Biochemist: How does a small protein grip a patch where oily side chains lie among positively charged arginines? Covering the first is favourable, but burying the second without partners is costly. The target is the transcriptional regulator MraZ from Gammaproteobacteria, and the design is a 64-residue minibinder.

The target sequence is MFRGISKASLDDRGRFAMPARFRDALKSRSDGKLVITIDRQDKCLLLYPDAEWTAVENRLEQLSNLRPAVRQLQRMLVGFATDVELDSNARVLIPPILRRYAEIDRTVMVMGQPNKLELWSEDVLNAEMPLWRSQGNEAFESLKELAEVQLADIRL

The starting binder is MSEYVRLLAESVELARIERREGRRDAFREELRAAQHFVSNFRPFLGHDPDFQRAERELEEVAAQ

Structural biologist: Every verdict on binding comes from a prediction, and the structures too are computed rather than measured. The starting binder, which has no reliable placement on MraZ, is our first reference, meaning the best design so far. All edits are to the binder.

Biochemist: How does binding shift, if at all, with Glu29Asp + Phe41Gln?

Structural biologist: It shifts upward in the prediction, and this candidate becomes the reference. A defined complex appears. On binder helix 2, the shorter Asp29 forms a salt bridge with target Arg13, while Gln41 rests on target Gly79 and hydrogen-bonds to the backbone of target Arg75, which a phenyl ring cannot do. Either edit could be responsible.

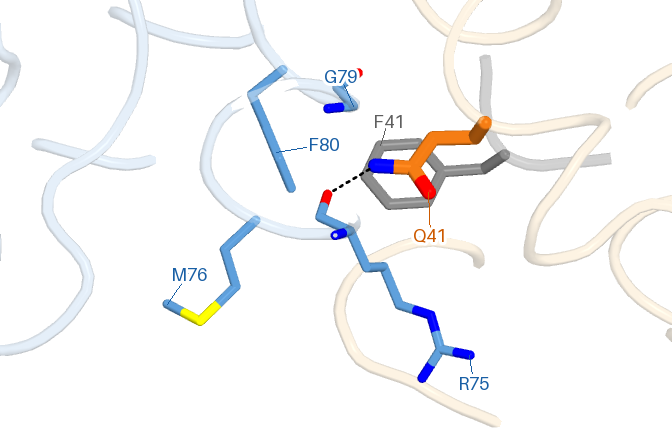
Phe41Gln, with the old side chain gray, the new one orange, and target residues including Arg75, Gly79 and Phe80 blue. These views use one predicted model apiece and draw its polar contacts as dashes; the discussion ignores those that don't recur across predictions.

Biochemist: Might Tyr4Trp + Asn40Tyr bind more poorly?

Structural biologist: Yes, poorer binding is expected. In the reference, Tyr4 on helix 1 lies against target Arg75 and Phe80, and binder Asn40 hydrogen-bonds to the backbone of target Ala81. Both replacements are bulkier and may crowd the interface, though the candidate's placement is too uncertain to tell.

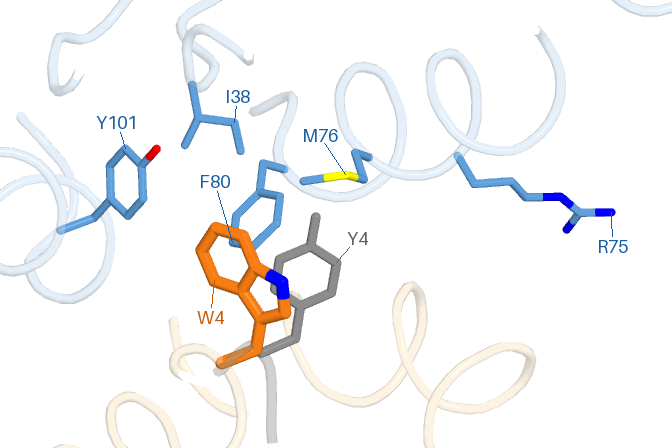
Tyr4Trp beside target Arg75, Phe80 and Tyr101.

Biochemist: What's the verdict on Glu10His + Phe44Val?

Structural biologist: Unfavourable, with weaker predicted binding. The binder gives up the acid that pairs with target Arg100 and the ring that covers target Gln74 and Arg75. Histidine lacks the charge and valine probably lacks the reach, and no convincing complex emerges.

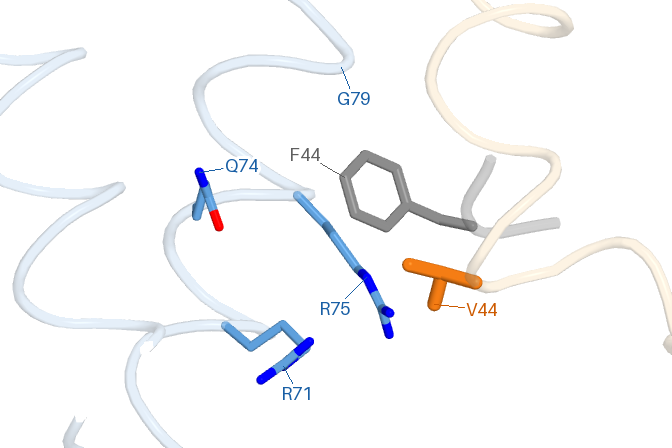
Phe44Val near target Gln74 and Arg75.

Biochemist: Does binding survive Phe37Met + Phe44Tyr intact?

Structural biologist: No, it weakens in the model. Binder Phe37, on helix 2, sits against target Phe80 and Ile97, where flexible methionine may fit less well than a flat ring. Tyrosine also adds a hydroxyl at binder position 44. Without a dependable structure, I can't separate the two.

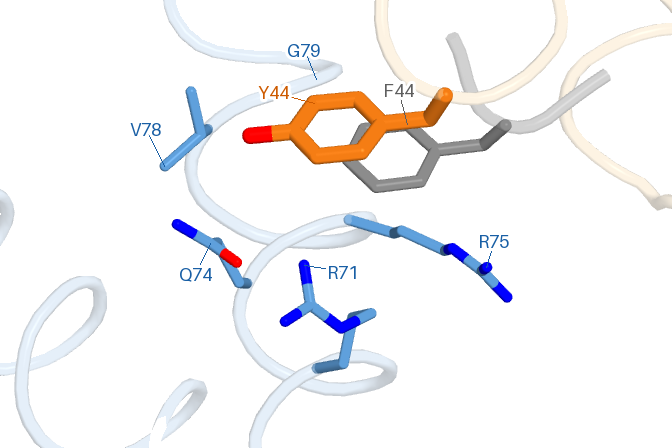
Phe44Tyr near target Gln74, Arg75 and Val78.

Biochemist: What's the binding outcome of Asp29Glu + Asn40Gly + Gln41Leu?

Structural biologist: A predicted reduction. The acid facing target Arg13 grows longer, and both amides that hydrogen-bond to the target backbone, at Ala81 and Arg75, disappear. Losing those anchors may be why the binder no longer settles in a clear position.

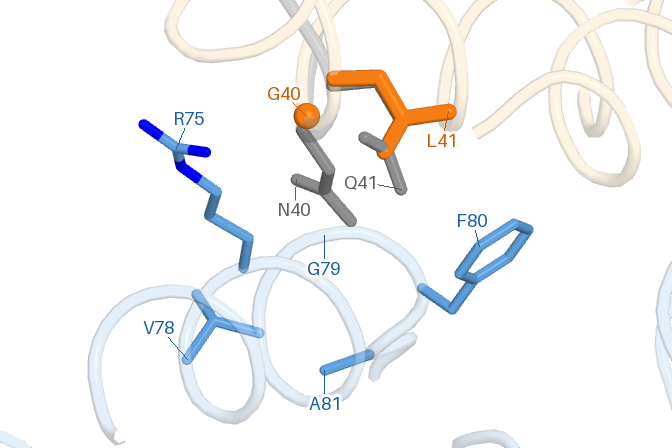
Gln41Leu + Asn40Gly beside target Arg75, Gly79 and Ala81.

Biochemist: Does Asp25Gln + Ala33Ser + Asn40Gly hurt binding?

Structural biologist: No, it is predicted to help, and all three edits enter the reference. Binder Gln25 reaches target Arg13, where aspartate has no lasting contact. Binder Ser33 keeps alanine's fit against target Pro96 and Ile97 and adds a hydrogen bond to the latter's backbone. On helix 1, Leu7 replaces Ser11 against target Ile97, and Ser11 bonds to target Arg100. Binder Gly40 forfeits asparagine's hydrogen bond, so it may simply be tolerated.

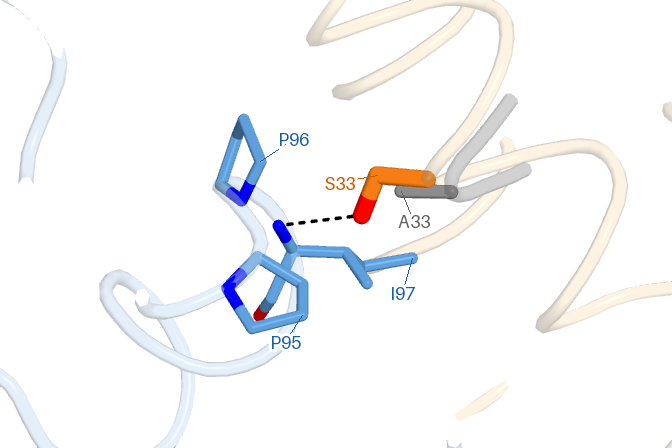
Ala33Ser beside target Pro95, Pro96 and Ile97.

Biochemist: Which way, if any, does binding move with Tyr4His + Glu10Ile + Ser11Asn?

Structural biologist: Sharply downward, by prediction. In the reference, Glu10 and Ser11 both engage target Arg100, and Tyr4 leans on target Phe80. Isoleucine cannot form the salt bridge, and the other edits may further loosen helix 1. The candidate has no trustworthy placement.

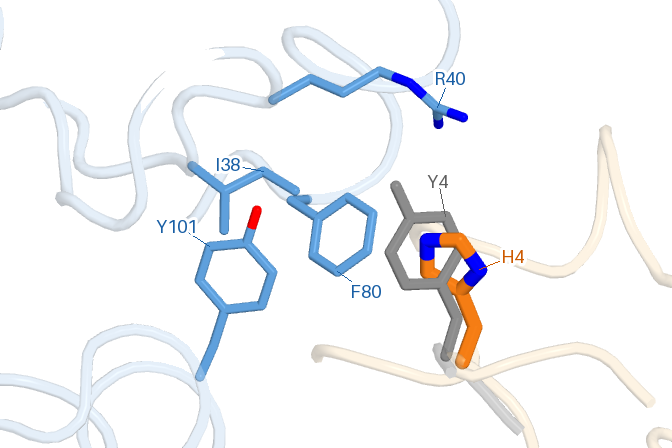
Tyr4His, laid onto the reference pose, near target Arg40, Phe80 and Tyr101.

Biochemist: Would you expect Arg28Glu + Phe44Glu to bind more poorly?

Structural biologist: No, better binding is expected, and both edits are kept. Binder Glu44 still lies along target Arg75 and now forms a salt bridge with it. Binder position 28 has no persistent contact before or after, although reversing its charge may suit this positive site from a distance.

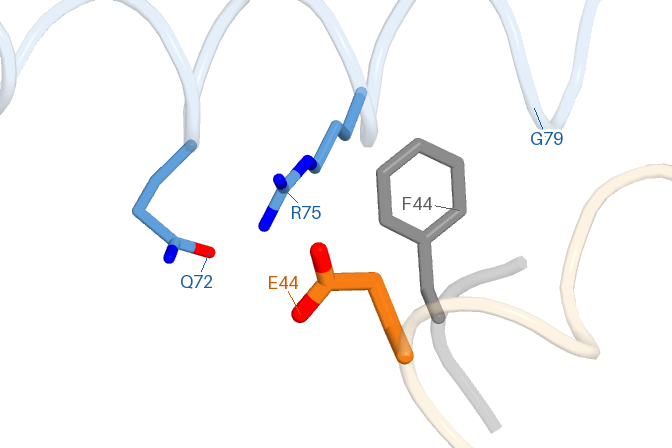
Phe44Glu near target Gln72, Arg75 and Gly79.

Biochemist: And the verdict on Gly40Ser + Gln41Met?

Structural biologist: Unfavourable: computed binding is weaker. Binder Ser40 meets target Gly79 more fully than glycine does, and binder Glu30 gains contact with target Pro96. But Gln41 in the reference now rests on target Phe80, whereas methionine finds no steady partner. That loss may outweigh the gains.

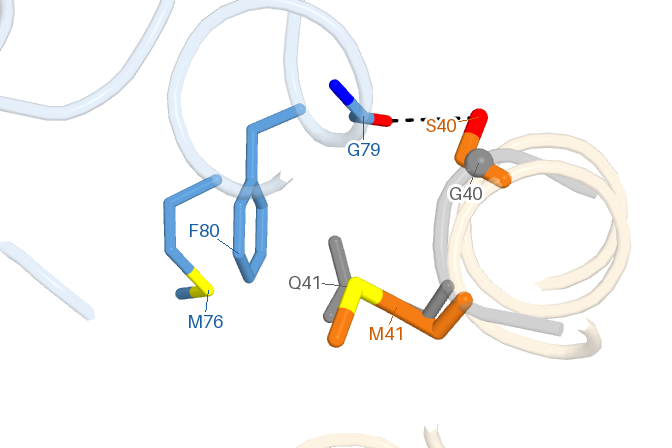
Gln41Met + Gly40Ser beside target Met76, Gly79 and Phe80.

Biochemist: Does binding come through Glu10Val + Ala26Leu + Glu44Phe intact?

Structural biologist: No, it is predicted to weaken greatly. The acids that pair with target Arg100 and Arg75 both give way to nonpolar residues, which plausibly explains why the complex becomes uncertain. Binder Ala26 has no stable contact to lose.

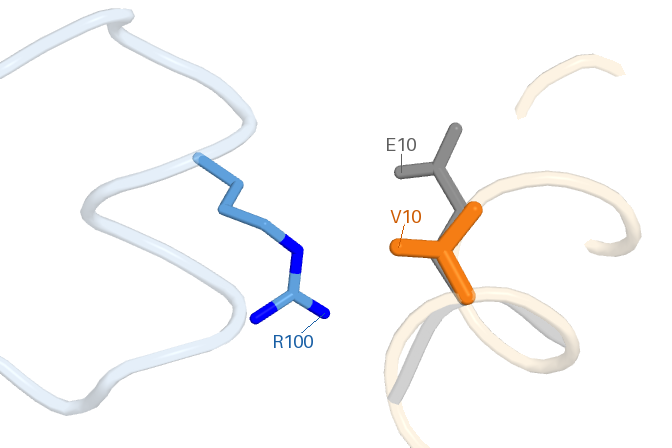
Glu10Val, laid onto the reference pose, beside target Arg100.

Biochemist: What's the outcome of Ser11Ala + Ala26Leu + Phe37Trp?

Structural biologist: A predicted improvement, making this the reference. Binder Trp37 keeps the contacts with target Phe80 and Ile97 and extends to target Leu98 and Tyr101, so the larger ring seems to fill the hydrophobic patch better. Binder Leu26 gains contact with target Arg13. There is a cost at target Arg100, which loses its hydrogen bond from binder position 11 and its salt bridge with binder Glu10.

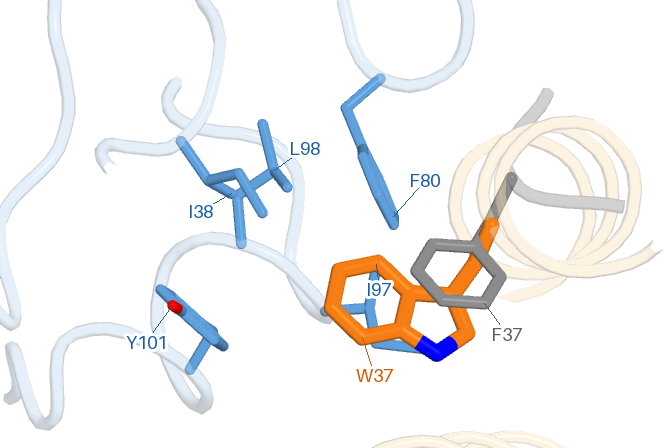
Phe37Trp among target Phe80, Ile97, Leu98 and Tyr101.

Biochemist: Does Glu3Trp + Glu44Thr hurt?

Structural biologist: Yes, it hurts modelled binding. Binder Trp3 reaches target Met76, Phe80 and Tyr101 but sacrifices glutamate's salt bridge to target Lys43, apparently a poor exchange. Binder Glu44 has no steady partner in this reference, and threonine only grazes target Arg75, though the lost negative charge could matter.

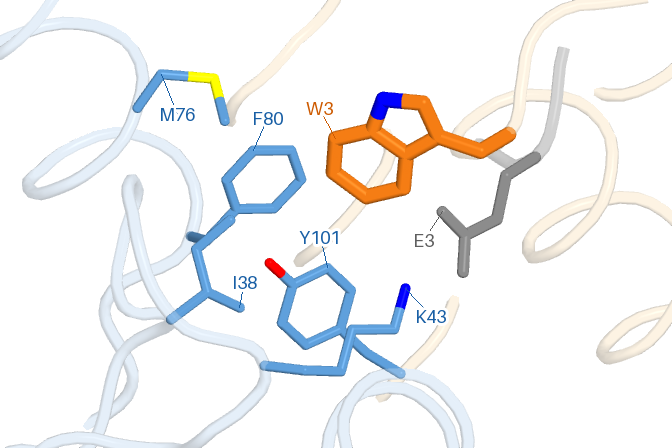
Glu3Trp near target Lys43, Met76, Phe80 and Tyr101.

Biochemist: Can you tell me how binding shifts with Glu3Asp + Leu7Glu + Leu14Gln?

Structural biologist: It drops steeply in the prediction. On helix 1, the shorter Asp3 misses target Lys43, and Gln14 keeps little of leucine's contact with target Arg100. Binder Glu7 puts a charge against target Ile97 and Tyr101, where shedding water is probably costly. Binder Ser33 also slips off target Pro96.

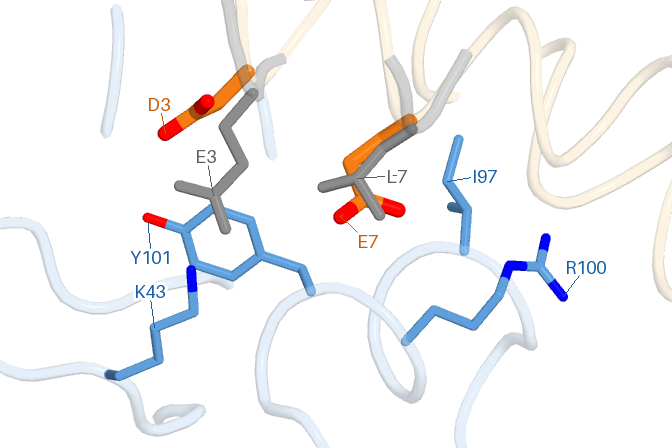
Leu7Glu + Glu3Asp near target Lys43, Ile97, Arg100 and Tyr101.

Biochemist: Might His36Pro + Trp37Phe + Gly40Phe bind less well?

Structural biologist: Yes, poorer binding is expected. Proline removes histidine's hydrogen bonds to target Thr82 and the Ala81 backbone, and may distort helix 2. Binder Phe37 falls short of target Leu98 and Tyr101. Binder Phe40 does cover target Gly79, but its neighbour Gln41 loses target Phe80.

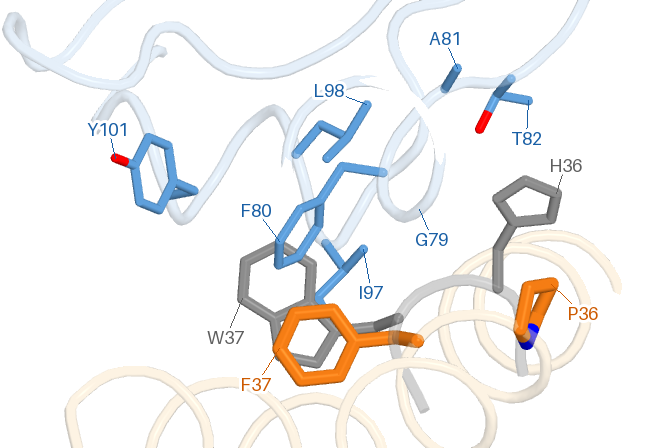
Trp37Phe + His36Pro near target Phe80, Ala81, Thr82 and Ile97.

Biochemist: What's the verdict on Glu30Leu + Glu44Phe?

Structural biologist: Very unfavourable, with much weaker predicted binding. In this reference, Glu30 touches target Pro96 and supplies the salt bridge to target Arg100. Leucine would leave that arginine without its partner, and the other edit removes more negative charge. Together these may explain why no reliable complex forms.

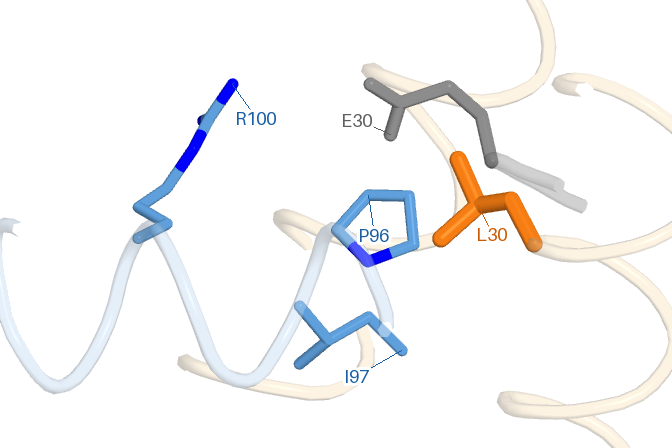
Glu30Leu beside target Pro96, Ile97 and Arg100.

Biochemist: Does binding survive Asp29Glu + Ser33Ala + Trp37Phe?

Structural biologist: Not intact; the computed loss is large. Binder Glu29 still pairs with target Arg13 but no longer nestles against it or target Pro96. Binder Ala33 loses target Ile97, backbone hydrogen bond included, and Phe37 gives up target Leu98 and Tyr101. Keeping the charge pair seems insufficient without the close fit.

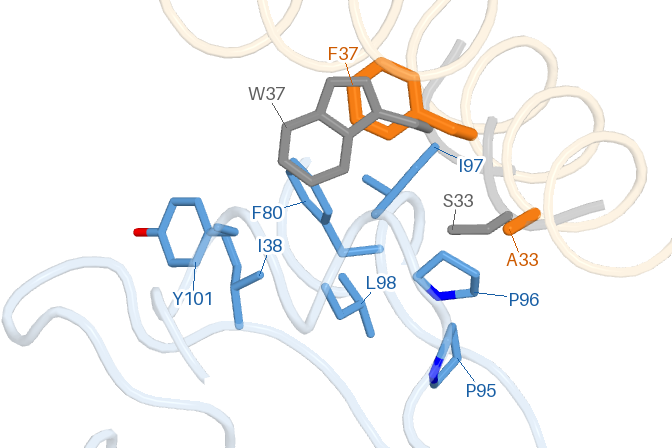
Trp37Phe + Ser33Ala near target Phe80, Pro96, Ile97 and Tyr101.

Biochemist: What's the binding outcome of Gln25Glu + Asp29Glu + Ser33Ala?

Structural biologist: A large predicted reduction. These edits alter the binder's fit around target Arg13 and remove the hydroxyl that bonds to target Ile97. The placement becomes doubtful even with binder Trp37 present, and an extra acid near the arginine evidently doesn't compensate.

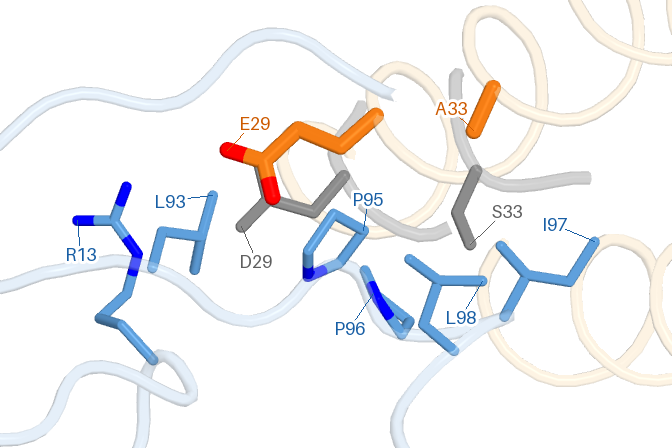
Asp29Glu + Ser33Ala near target Arg13, Pro96 and Ile97.

Biochemist: Does Gln25Thr + Ala34Val hurt binding?

Structural biologist: Yes, badly, according to the prediction. Threonine may be too short to replace glutamine against target Arg13. Binder Ala34 only brushes target Ile97, and valine might crowd that spot. Both new residues are also beta-branched, which helices disfavour, but with no dependable complex the cause remains open.

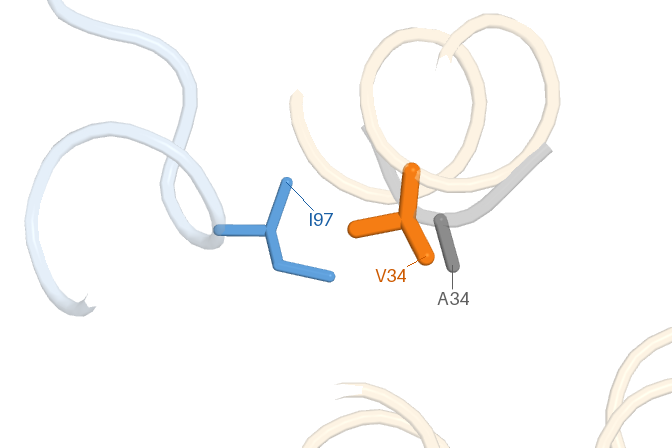
Ala34Val, laid onto the reference pose, beside target Ile97.

Biochemist: Which design comes out best?

Structural biologist: The reference carrying Ser11Ala + Asp25Gln + Ala26Leu + Arg28Glu + Glu29Asp + Ala33Ser + Phe37Trp + Asn40Gly + Phe41Gln + Phe44Glu. It is predicted to bind far better than the start, with a confidently modelled interface.

Its sequence is MSEYVRLLAEAVELARIERREGRRQLFEDELRSAQHWVSGQRPELGHDPDFQRAERELEEVAAQ

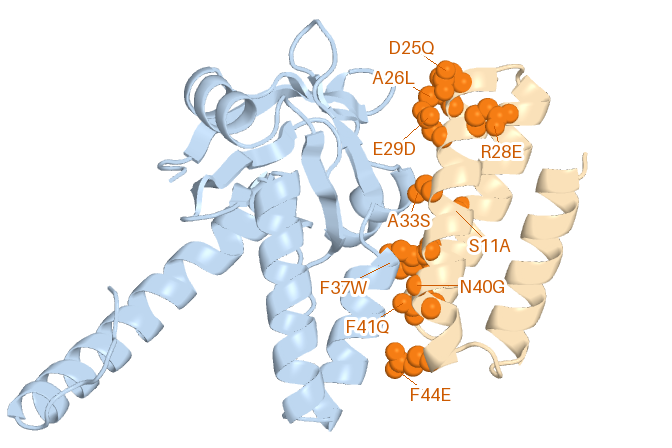
The whole final complex, with the target pale blue, the binder pale orange and side chains that differ from the start as orange spheres.

Biochemist: So what does this target want from a binder?

Structural biologist: Every candidate combines edits, so individual preferences are inferences. The predictions favour a hydrophobic centre, with a large aromatic at binder position 37 spanning target Phe80, Ile97, Leu98 and Tyr101, supported by binder Tyr4, Leu7 and Gln41. Beside it they favour hydrogen bonds to the target backbone, from the binder's small Ser33 and from its His36.

Around that centre they favour acids of the right length: binder Asp29 for target Arg13, binder Glu30 for target Arg100 and binder Glu3 for target Lys43. The arginines offer packing surfaces too, with binder Gln25 and Leu26 against the first and binder Leu14 against the second.

They disfavour a charge at binder position 7, a smaller side chain at 37, proline at 36, and exchanging those paired acids for nonpolar bulk. Added hydrophobic surface seems to pay when the target's nearby charges and backbone still have partners.